Substitutions in a helical minibinder against a Bacillus TIGR01741 family protein

An arginine on a loop of the target, a TIGR01741 family protein from Bacillus, marked one end of a site that also took in helical surfaces and a short stretch of strand. An 85-residue minibinder was modelled against this site. All structures and binding effects described here were computed, and none was measured in an experiment.

Target sequence: METNKMSELYKEIAENIHEIIPTEWHKVWLYSEVLNDSSEVAFYFCTDEEKYFYGHNIPYDFQVSERVYVNILIRMQELFIQLREECIKHNEQVWTTATLELEHTGKLSIEFGYDDVLNSGLNGSQRKAIWAYENLGIYPKRKSVREFLEEYIKNKEENN

Starting binder sequence: MTELQLKILKNQLEELLEDIEFIREDIDNSEDEDEREDLIEELKIAYRRFVRYVKYGIEESKDNEELQKEFKKLYKKLEKVMPKI

A model of the two together, with the target as the first chain:
């Protein structure tokens, strides 16, 4: 069910994405994780040249002030907290994760995950690596995380 | 910054510190010079972000003694985990 408040929040999130990315882009993939004592957002975007960027590298990649970037990021994290609060208020199942896709045309889609993140046995880097692989086909550069992901994929295939 | 915004920033710093610790371990265990160079660059980026964000948190939490102490504690933790490269 989508309330008027949820629709407003989706618009604000899309506006925030347009603000946080300092270049023209083709598509954004965004991960949100909201727990009782934490809120996290990570995202990737690509340009028309099929060049992929990690969102948290924007200050480095585009010479943007770290303070400007983090203020916009914190606002986005607040919007996802409000979205989760709206879901709770309306007695919907409480999500822990969200996957948002936004195309340069304005086409937005969002899917929610309900897994018990705290009891998963995975750390934040591992959860984000799985997400990036499943949604973008990206392997992490860091060897320890890549080896974890490779073992995770292997185990998943064996248990299918 | 509101109290919620400060807590969000604190959570970002905690995740970044954990990443710095993992990057440092990977540097120590790397036998590939090209990989080590990439990891050192990643560490420099993470370190710069942490220092800038923690100082910002300390500045913005001047009216919230409890949270300011937490930001200062995080900054001290960074100093203990930085690699000697």
């Amino acid at each position: 069910m989508e309330t008027n408040k949820m629709s407003e929040l989706y618009k604000e999130i899309a506006e925030n994405i347009h603000e946080i990315i300092p270049t023209e882009w083709h598509k954004v993939w965004l991960y949100s994780e909201v727990l009782n004592d934490s809120s996290e957002v990570a995202f990737y975007f690509c340009t028309d040249e099929e060049k992929y960027f990690y969102g948290h590298n924007i200050p480095y990649d585009f010479q943007v002030s770290e303070r400007v970037y983090v203020n916009i990021l914190i606002r986005m994290q607040e919007l996802f907290i409000q979205l989760r609060e709206e879901c709770i208020k309306h007695n919907e199942q409480v999500w822990t994760t969200a996957t948002l896709e936004l195309e340069h045309t304005g086409k937005l889609s969002i899917e929610f995950g309900y897994d018990d993140v705290l009891n998963s046995g995975l750390n934040g880097s591992q959860r984000k690596a799985i997400w990036a692989y499943e949604n973008l086909g990206i392997y992490p550069k860091r060897k320890s995380v890549r080896e974890f992901l490779e073992e995770y994929i292997k185990n998943k295939e064996e248990n299918n | 910054m509101t109290e919620l915004q400060l807590k969000i920033l604190k959570n970002q710093l905690e995740e970044l510190l954990e990443d710095i610790e993992f990057i440092r371990e990977d540097i120590d265990n790397s036998e590939d010079e090209d990989e080590r160079e990439d990891l050192i660059e990643e560490l420099k980026i993470a370190y710069r972000r942490f220092v800038r964000y923690v100082k910002y948190g300390i500045e913005e939490s001047k009216d919230n003694e409890e949270l300011q102490k937490e930001f200062k504690k995080l900054y001290k933790k960074l100093e203990k985990v930085m690699p000697k490269i």

The binder's first helix ran from the target's Ile74 and Glu78, past Ser38 and Glu40, to the loop arginine, Arg142. Its second helix lay against the target's Lys143, His56 and Tyr60 and the helical face from Glu66 to Asn71. In each round, a script made substitutions in the best design so far, and the result was compared with that design.

In round 1, L9M in the first helix was predicted to weaken binding greatly and was discarded. Methionine rested against the target's Ile74 just as leucine had. Elsewhere, the binder's Met1 reached Ile74 and its Glu35 left the target's Lys143. These shifts did not readily explain so large a loss, although a flexible methionine may fit this hydrophobic spot less well than a branched leucine.

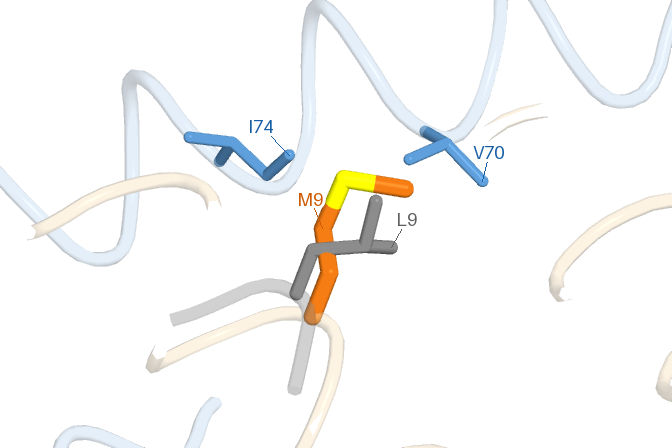
Close-up of L9M with target Val70 and Ile74, showing the old side chain in gray, the new one in orange and target residues in blue. In every panel, a dashed line is a polar contact in that particular model; the discussion ignores those that don't recur across predictions.

Round 2 tested R49H in the second helix, which was far inferior by the score and was dropped. Arginine had lain against the target's His56 and Glu66. With histidine, the complex could not be modelled reliably, so the loss could not be traced to any particular contact.

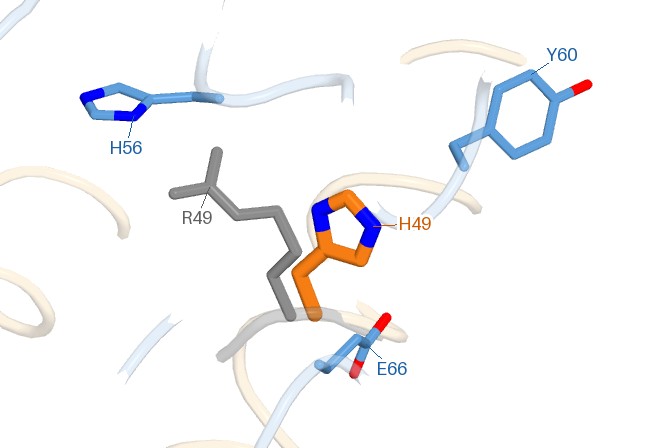
Close-up of R49H with target His56, Tyr60 and Glu66.

I45K, in round 3, was predicted to boost binding and became the best design so far. Isoleucine at this second-helix position had touched the target's Tyr60. Lysine kept that contact and added a hydrogen bond to Tyr60 involving the backbone, while the binder's Ile8 lost touch with the target's Glu78. Lysine may have suited the spot because its long aliphatic stem can lie against a ring while its charged tip remains free for polar partners.

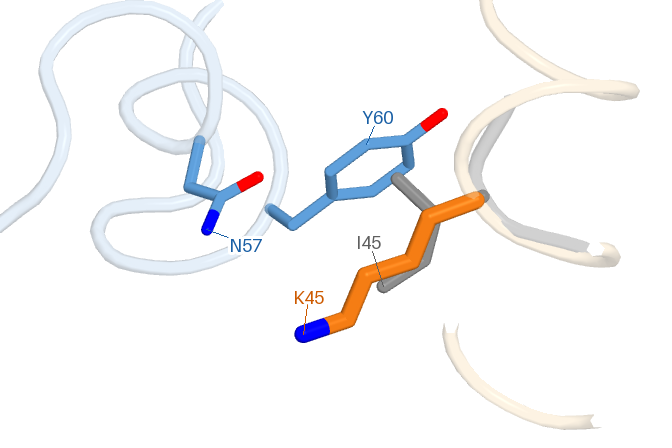
Close-up of I45K with target Asn57 and Tyr60.

Round 4 combined R48Q and Y56Q in the second helix, and the pair was predicted to diminish binding sharply. Arg48 had leaned on the target's Tyr60 and formed a salt bridge with Glu66, whereas glutamine held neither. Gln56 preserved the tyrosine's contact with the target's Arg67 and its hydrogen bond to Asn71, but no longer covered Val70. Gains elsewhere, including a salt bridge from the binder's Glu60 to the target's Arg67, evidently did not compensate. The loss could not be divided between the substitutions, and neither was kept.

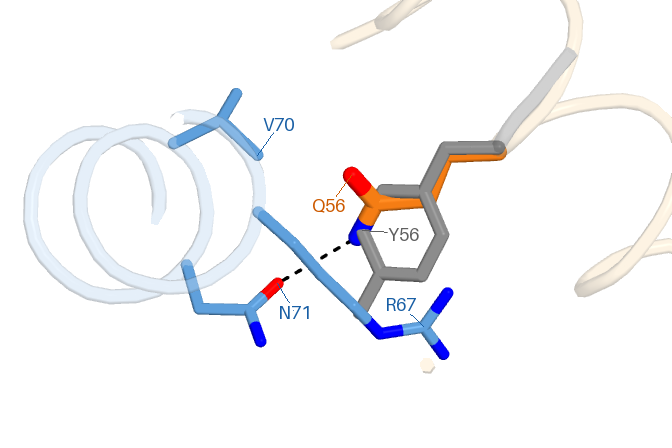
Close-up of Y56Q with target Arg67, Val70 and Asn71.

In round 5, K45Q proved far inferior by the score, so lysine stayed. Glutamine only grazed the target's Tyr60 and lacked the hydrogen bond. Taken with the original isoleucine, this suggested that polarity alone was not enough at position 45, and that lysine offered a useful mix of nonpolar surface, reach and charge.

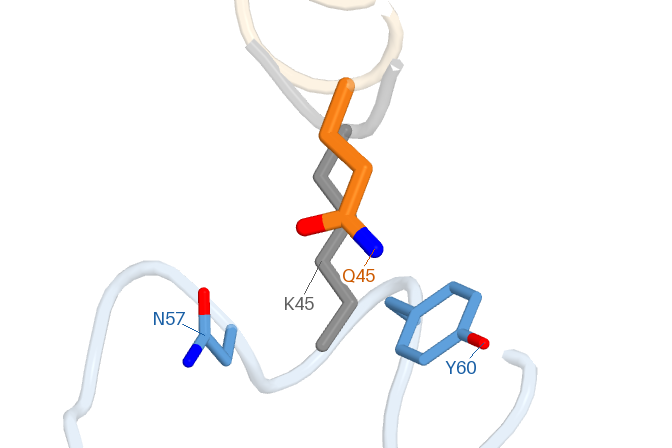
Close-up of K45Q with target Asn57 and Tyr60.

The first-helix substitutions of round 6, E18D and D26Y, were together predicted to weaken binding substantially and were rejected. Shortening Glu18 removed a faint contact with the target's Asn123. Tyrosine at 26 lay against the target's Lys143 and Ser144 but gave up the aspartate's hydrogen bond to Ser144. A small acid plausibly suited this basic region better than a bulky ring, although neither substitution was tested alone.

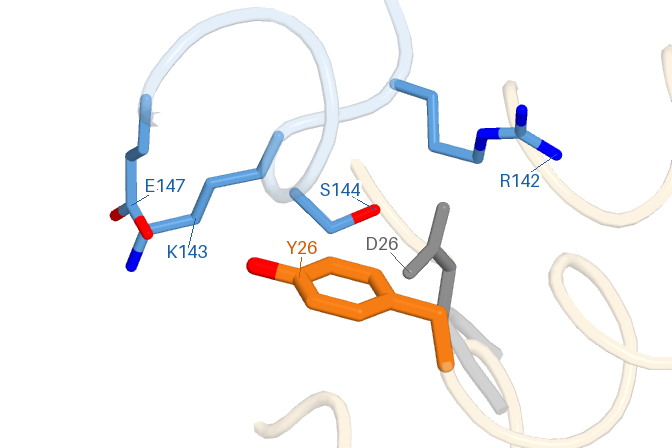
Close-up of D26Y with target Arg142, Lys143, Ser144 and Glu147.

R48H was predicted to diminish binding in round 7 and was not retained. Like glutamine before it, histidine lost both the contact with the target's Tyr60 and the salt bridge to Glu66, though the binder's Tyr53 gained a hydrogen bond to Glu66. This single substitution suggested that arginine's length and positive charge mattered here, and that R48Q had contributed to the loss in round 4.

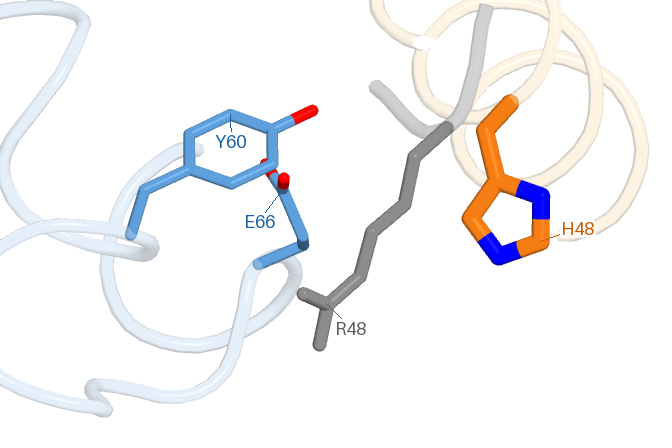
Close-up of R48H with target Tyr60 and Glu66.

Round 8 paired D19L with F22E in the first helix. The result was superior by the score and became the best design so far. Asp19 had hydrogen-bonded to the target's Ser125, whereas leucine merely brushed Ser125 and Arg142. Glu22 gave up the phenylalanine's contact with the target's Asn123, took over the hydrogen bond to Ser125 and formed a salt bridge with Arg142. In effect, a carboxylate had moved one helical turn to where it could serve both partners. That was a plausible source of the gain, but the two substitutions were never separated.

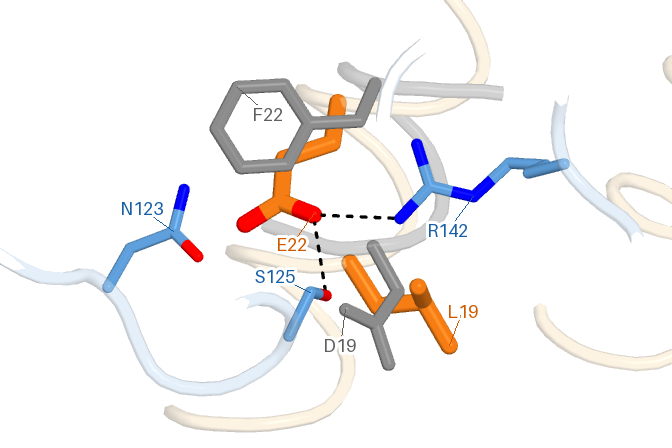
Close-up of F22E and D19L with target Asn123, Ser125 and Arg142.

In round 9, N11K in the first helix and R49T in the second left predicted binding about the same and were not adopted. Lysine touched the target's Ser38, as asparagine had. Threonine exchanged the arginine's contact with the target's His56 for a hydrogen bond to Tyr60, and the binder's Arg52 gained a salt bridge to Glu66. Arginine thus appeared replaceable at 49 in this setting, perhaps because new polar contacts made up for it.

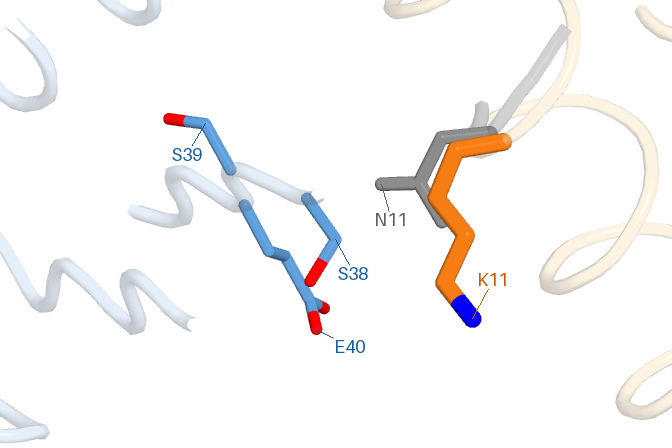
Close-up of N11K with target Ser38, Ser39 and Glu40.

E35Y, in the second helix, made little difference to the score in round 10, and glutamate remained. Tyrosine kept the contact with the target's Lys143 and added a hydrogen bond to its backbone. The extra bond may have done no more than offset the removal of an acid from beside a lysine.

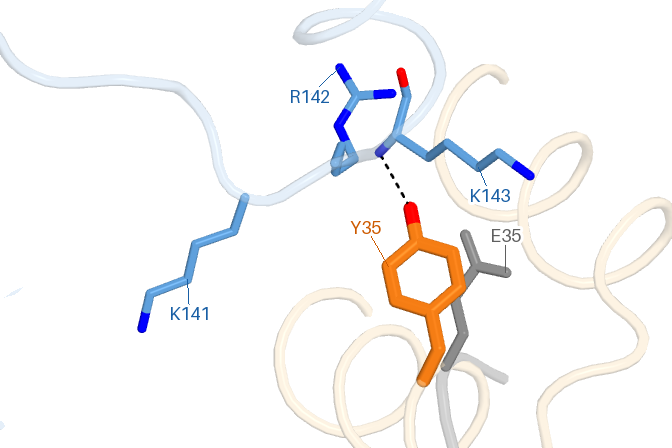
Close-up of E35Y with target Lys141, Arg142 and Lys143.

Round 11 brought E15D in the first helix and E59G in the second, with essentially no predicted effect on binding. Aspartate, like glutamate, left a negative charge near the target's Glu40. Glycine removed the salt bridge to the target's Arg67, which suggested that this ion pair contributed little. Neither change was carried forward.

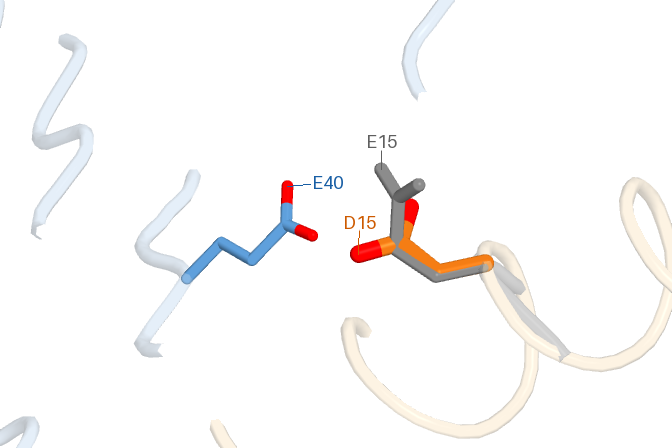
Close-up of E15D with target Glu40.

In round 12, E15R scored about level with the best design so far and was set aside. Arginine replaced the like-charge pairing with salt bridges to the target's Glu33 and Glu40, but it also came close to the target's Arg127. In this patch of mixed charge, the reversal may simply have traded one repulsion for another.

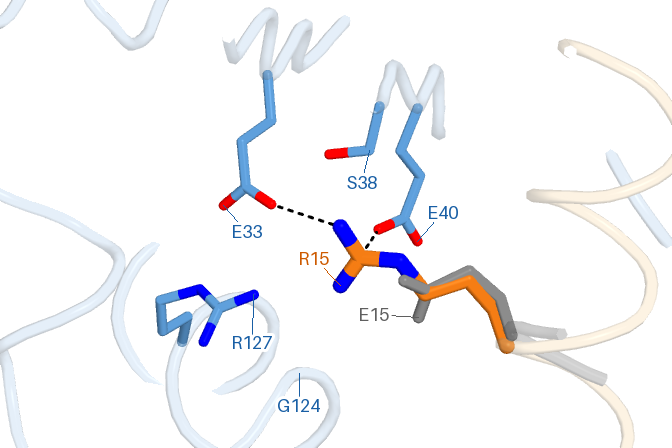
Close-up of E15R with target Glu33, Ser38, Glu40, Gly124 and Arg127.

Y56L and E59D, made together in round 13, were predicted neither to strengthen nor to weaken binding appreciably, and were not kept. Leucine still met the target's Arg67 but lost the tyrosine's contacts with Val70 and Asn71, including the hydrogen bond. The shorter Asp59 made only a glancing contact with Arg67 in place of the salt bridge. This part of the second helix seemed more forgiving than its contacts implied.

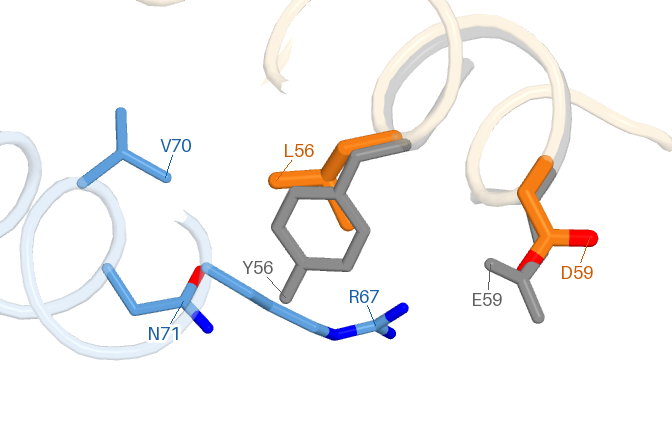
Close-up of Y56L and E59D with target Arg67, Val70 and Asn71.

Round 14 introduced N11H in the first helix and E41W in the second, and the score hardly moved. Histidine preserved the contact with the target's Ser38, while neither glutamate nor tryptophan at 41 engaged the target consistently. With the interface little altered, the best design so far stood.

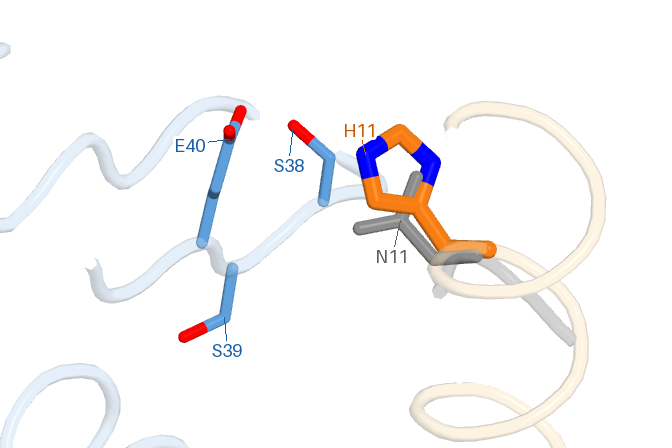
Close-up of N11H with target Ser38, Ser39 and Glu40.

In round 15, Q5P in the first helix and E35Q in the second were predicted to diminish binding severely and were discarded. Gln35 still touched the target's Lys143. Pro5 stayed beside the target's Glu78 but lost the glutamine's hydrogen bond to it and its contact with Ile74. The binder's Ile8 and Leu9 also left Ile74, and its Asn11 left Ser38, while its Arg52 gained contacts with the target's His56, Pro59 and Glu66. Proline, which lacks a backbone amide hydrogen, may have disturbed the start of the helix, although its effect was not isolated.

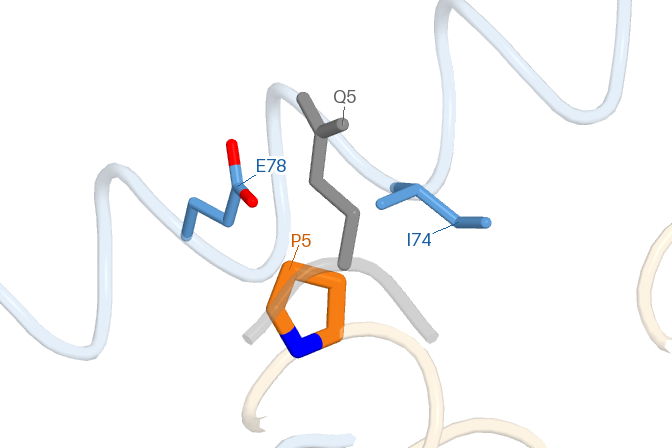
Close-up of Q5P with target Ile74 and Glu78.

Y56I left predicted binding nearly unchanged in round 16, and tyrosine was retained. Like leucine, isoleucine contacted only the target's Arg67. Elsewhere, the binder's Glu60 formed a salt bridge with Arg67 and its Met1 reached Ile74, possibly offsetting the losses. The tyrosine's hydrogen bond to the target's Asn71 again appeared dispensable.

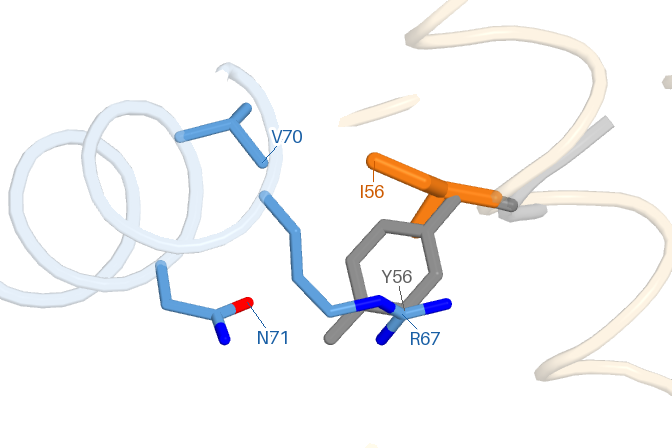
Close-up of Y56I with target Arg67, Val70 and Asn71.

In round 17, E59D alone was neutral by the score and was not adopted. The salt bridge to the target's Arg67 dwindled to a faint contact, supporting the inference from rounds 11 and 13 that it added little.

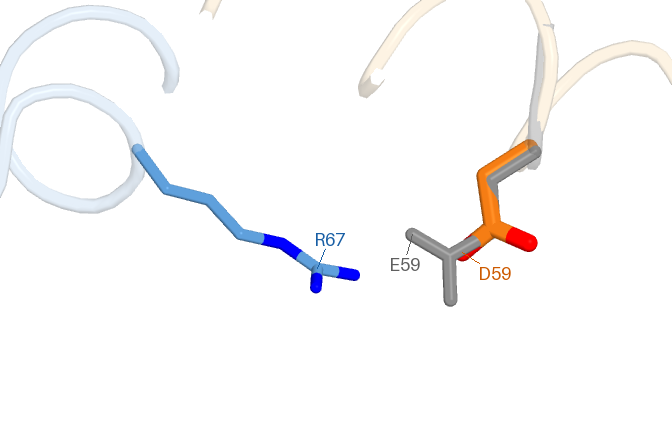
Close-up of E59D with target Arg67.

The best design overall was that of round 8, carrying I45K, D19L and F22E. It was predicted to bind far more strongly than the starting design, and its interface was modelled with confidence.

Final binder sequence: MTELQLKILKNQLEELLELIEEIREDIDNSEDEDEREDLIEELKKAYRRFVRYVKYGIEESKDNEELQKEFKKLYKKLEKVMPKI

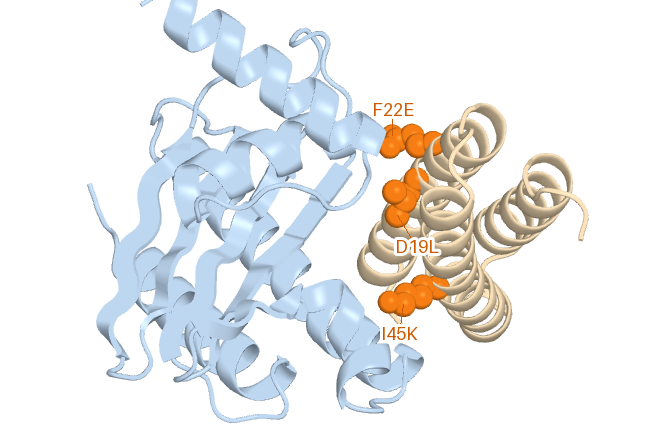
The whole final complex, with the target in pale blue, the binder in pale orange and the side chains that differ from the start as orange spheres.

The predictions favored a binder that engaged three regions of this target. Around the target's Ile74 and Glu78, they favored hydrogen-bonding Gln5 beside branched, hydrophobic Ile8 and Leu9. At the target's Tyr60, they favored the long, positively charged Lys45 and Arg48, although the hydrogen bond of the former and the salt bridge of the latter did not persist in the final model. Around the target's Ser125, Arg142 and Ser144, they favored acids at binder positions 22 and 26 together with Leu19, on evidence from paired substitutions.

The predictions disfavored methionine at binder position 9, glutamine at 45 and histidine at 48 or 49. Proline at 5, tyrosine at 26 and glutamine at 48 or 56 appeared only in unfavorable pairs and warranted caution. Binder positions 11, 15, 35, 41 and 59 tolerated varied side chains, and 56 accepted aliphatic ones, but new hydrogen bonds or salt bridges at 15 and 35 brought no predicted gain in binding.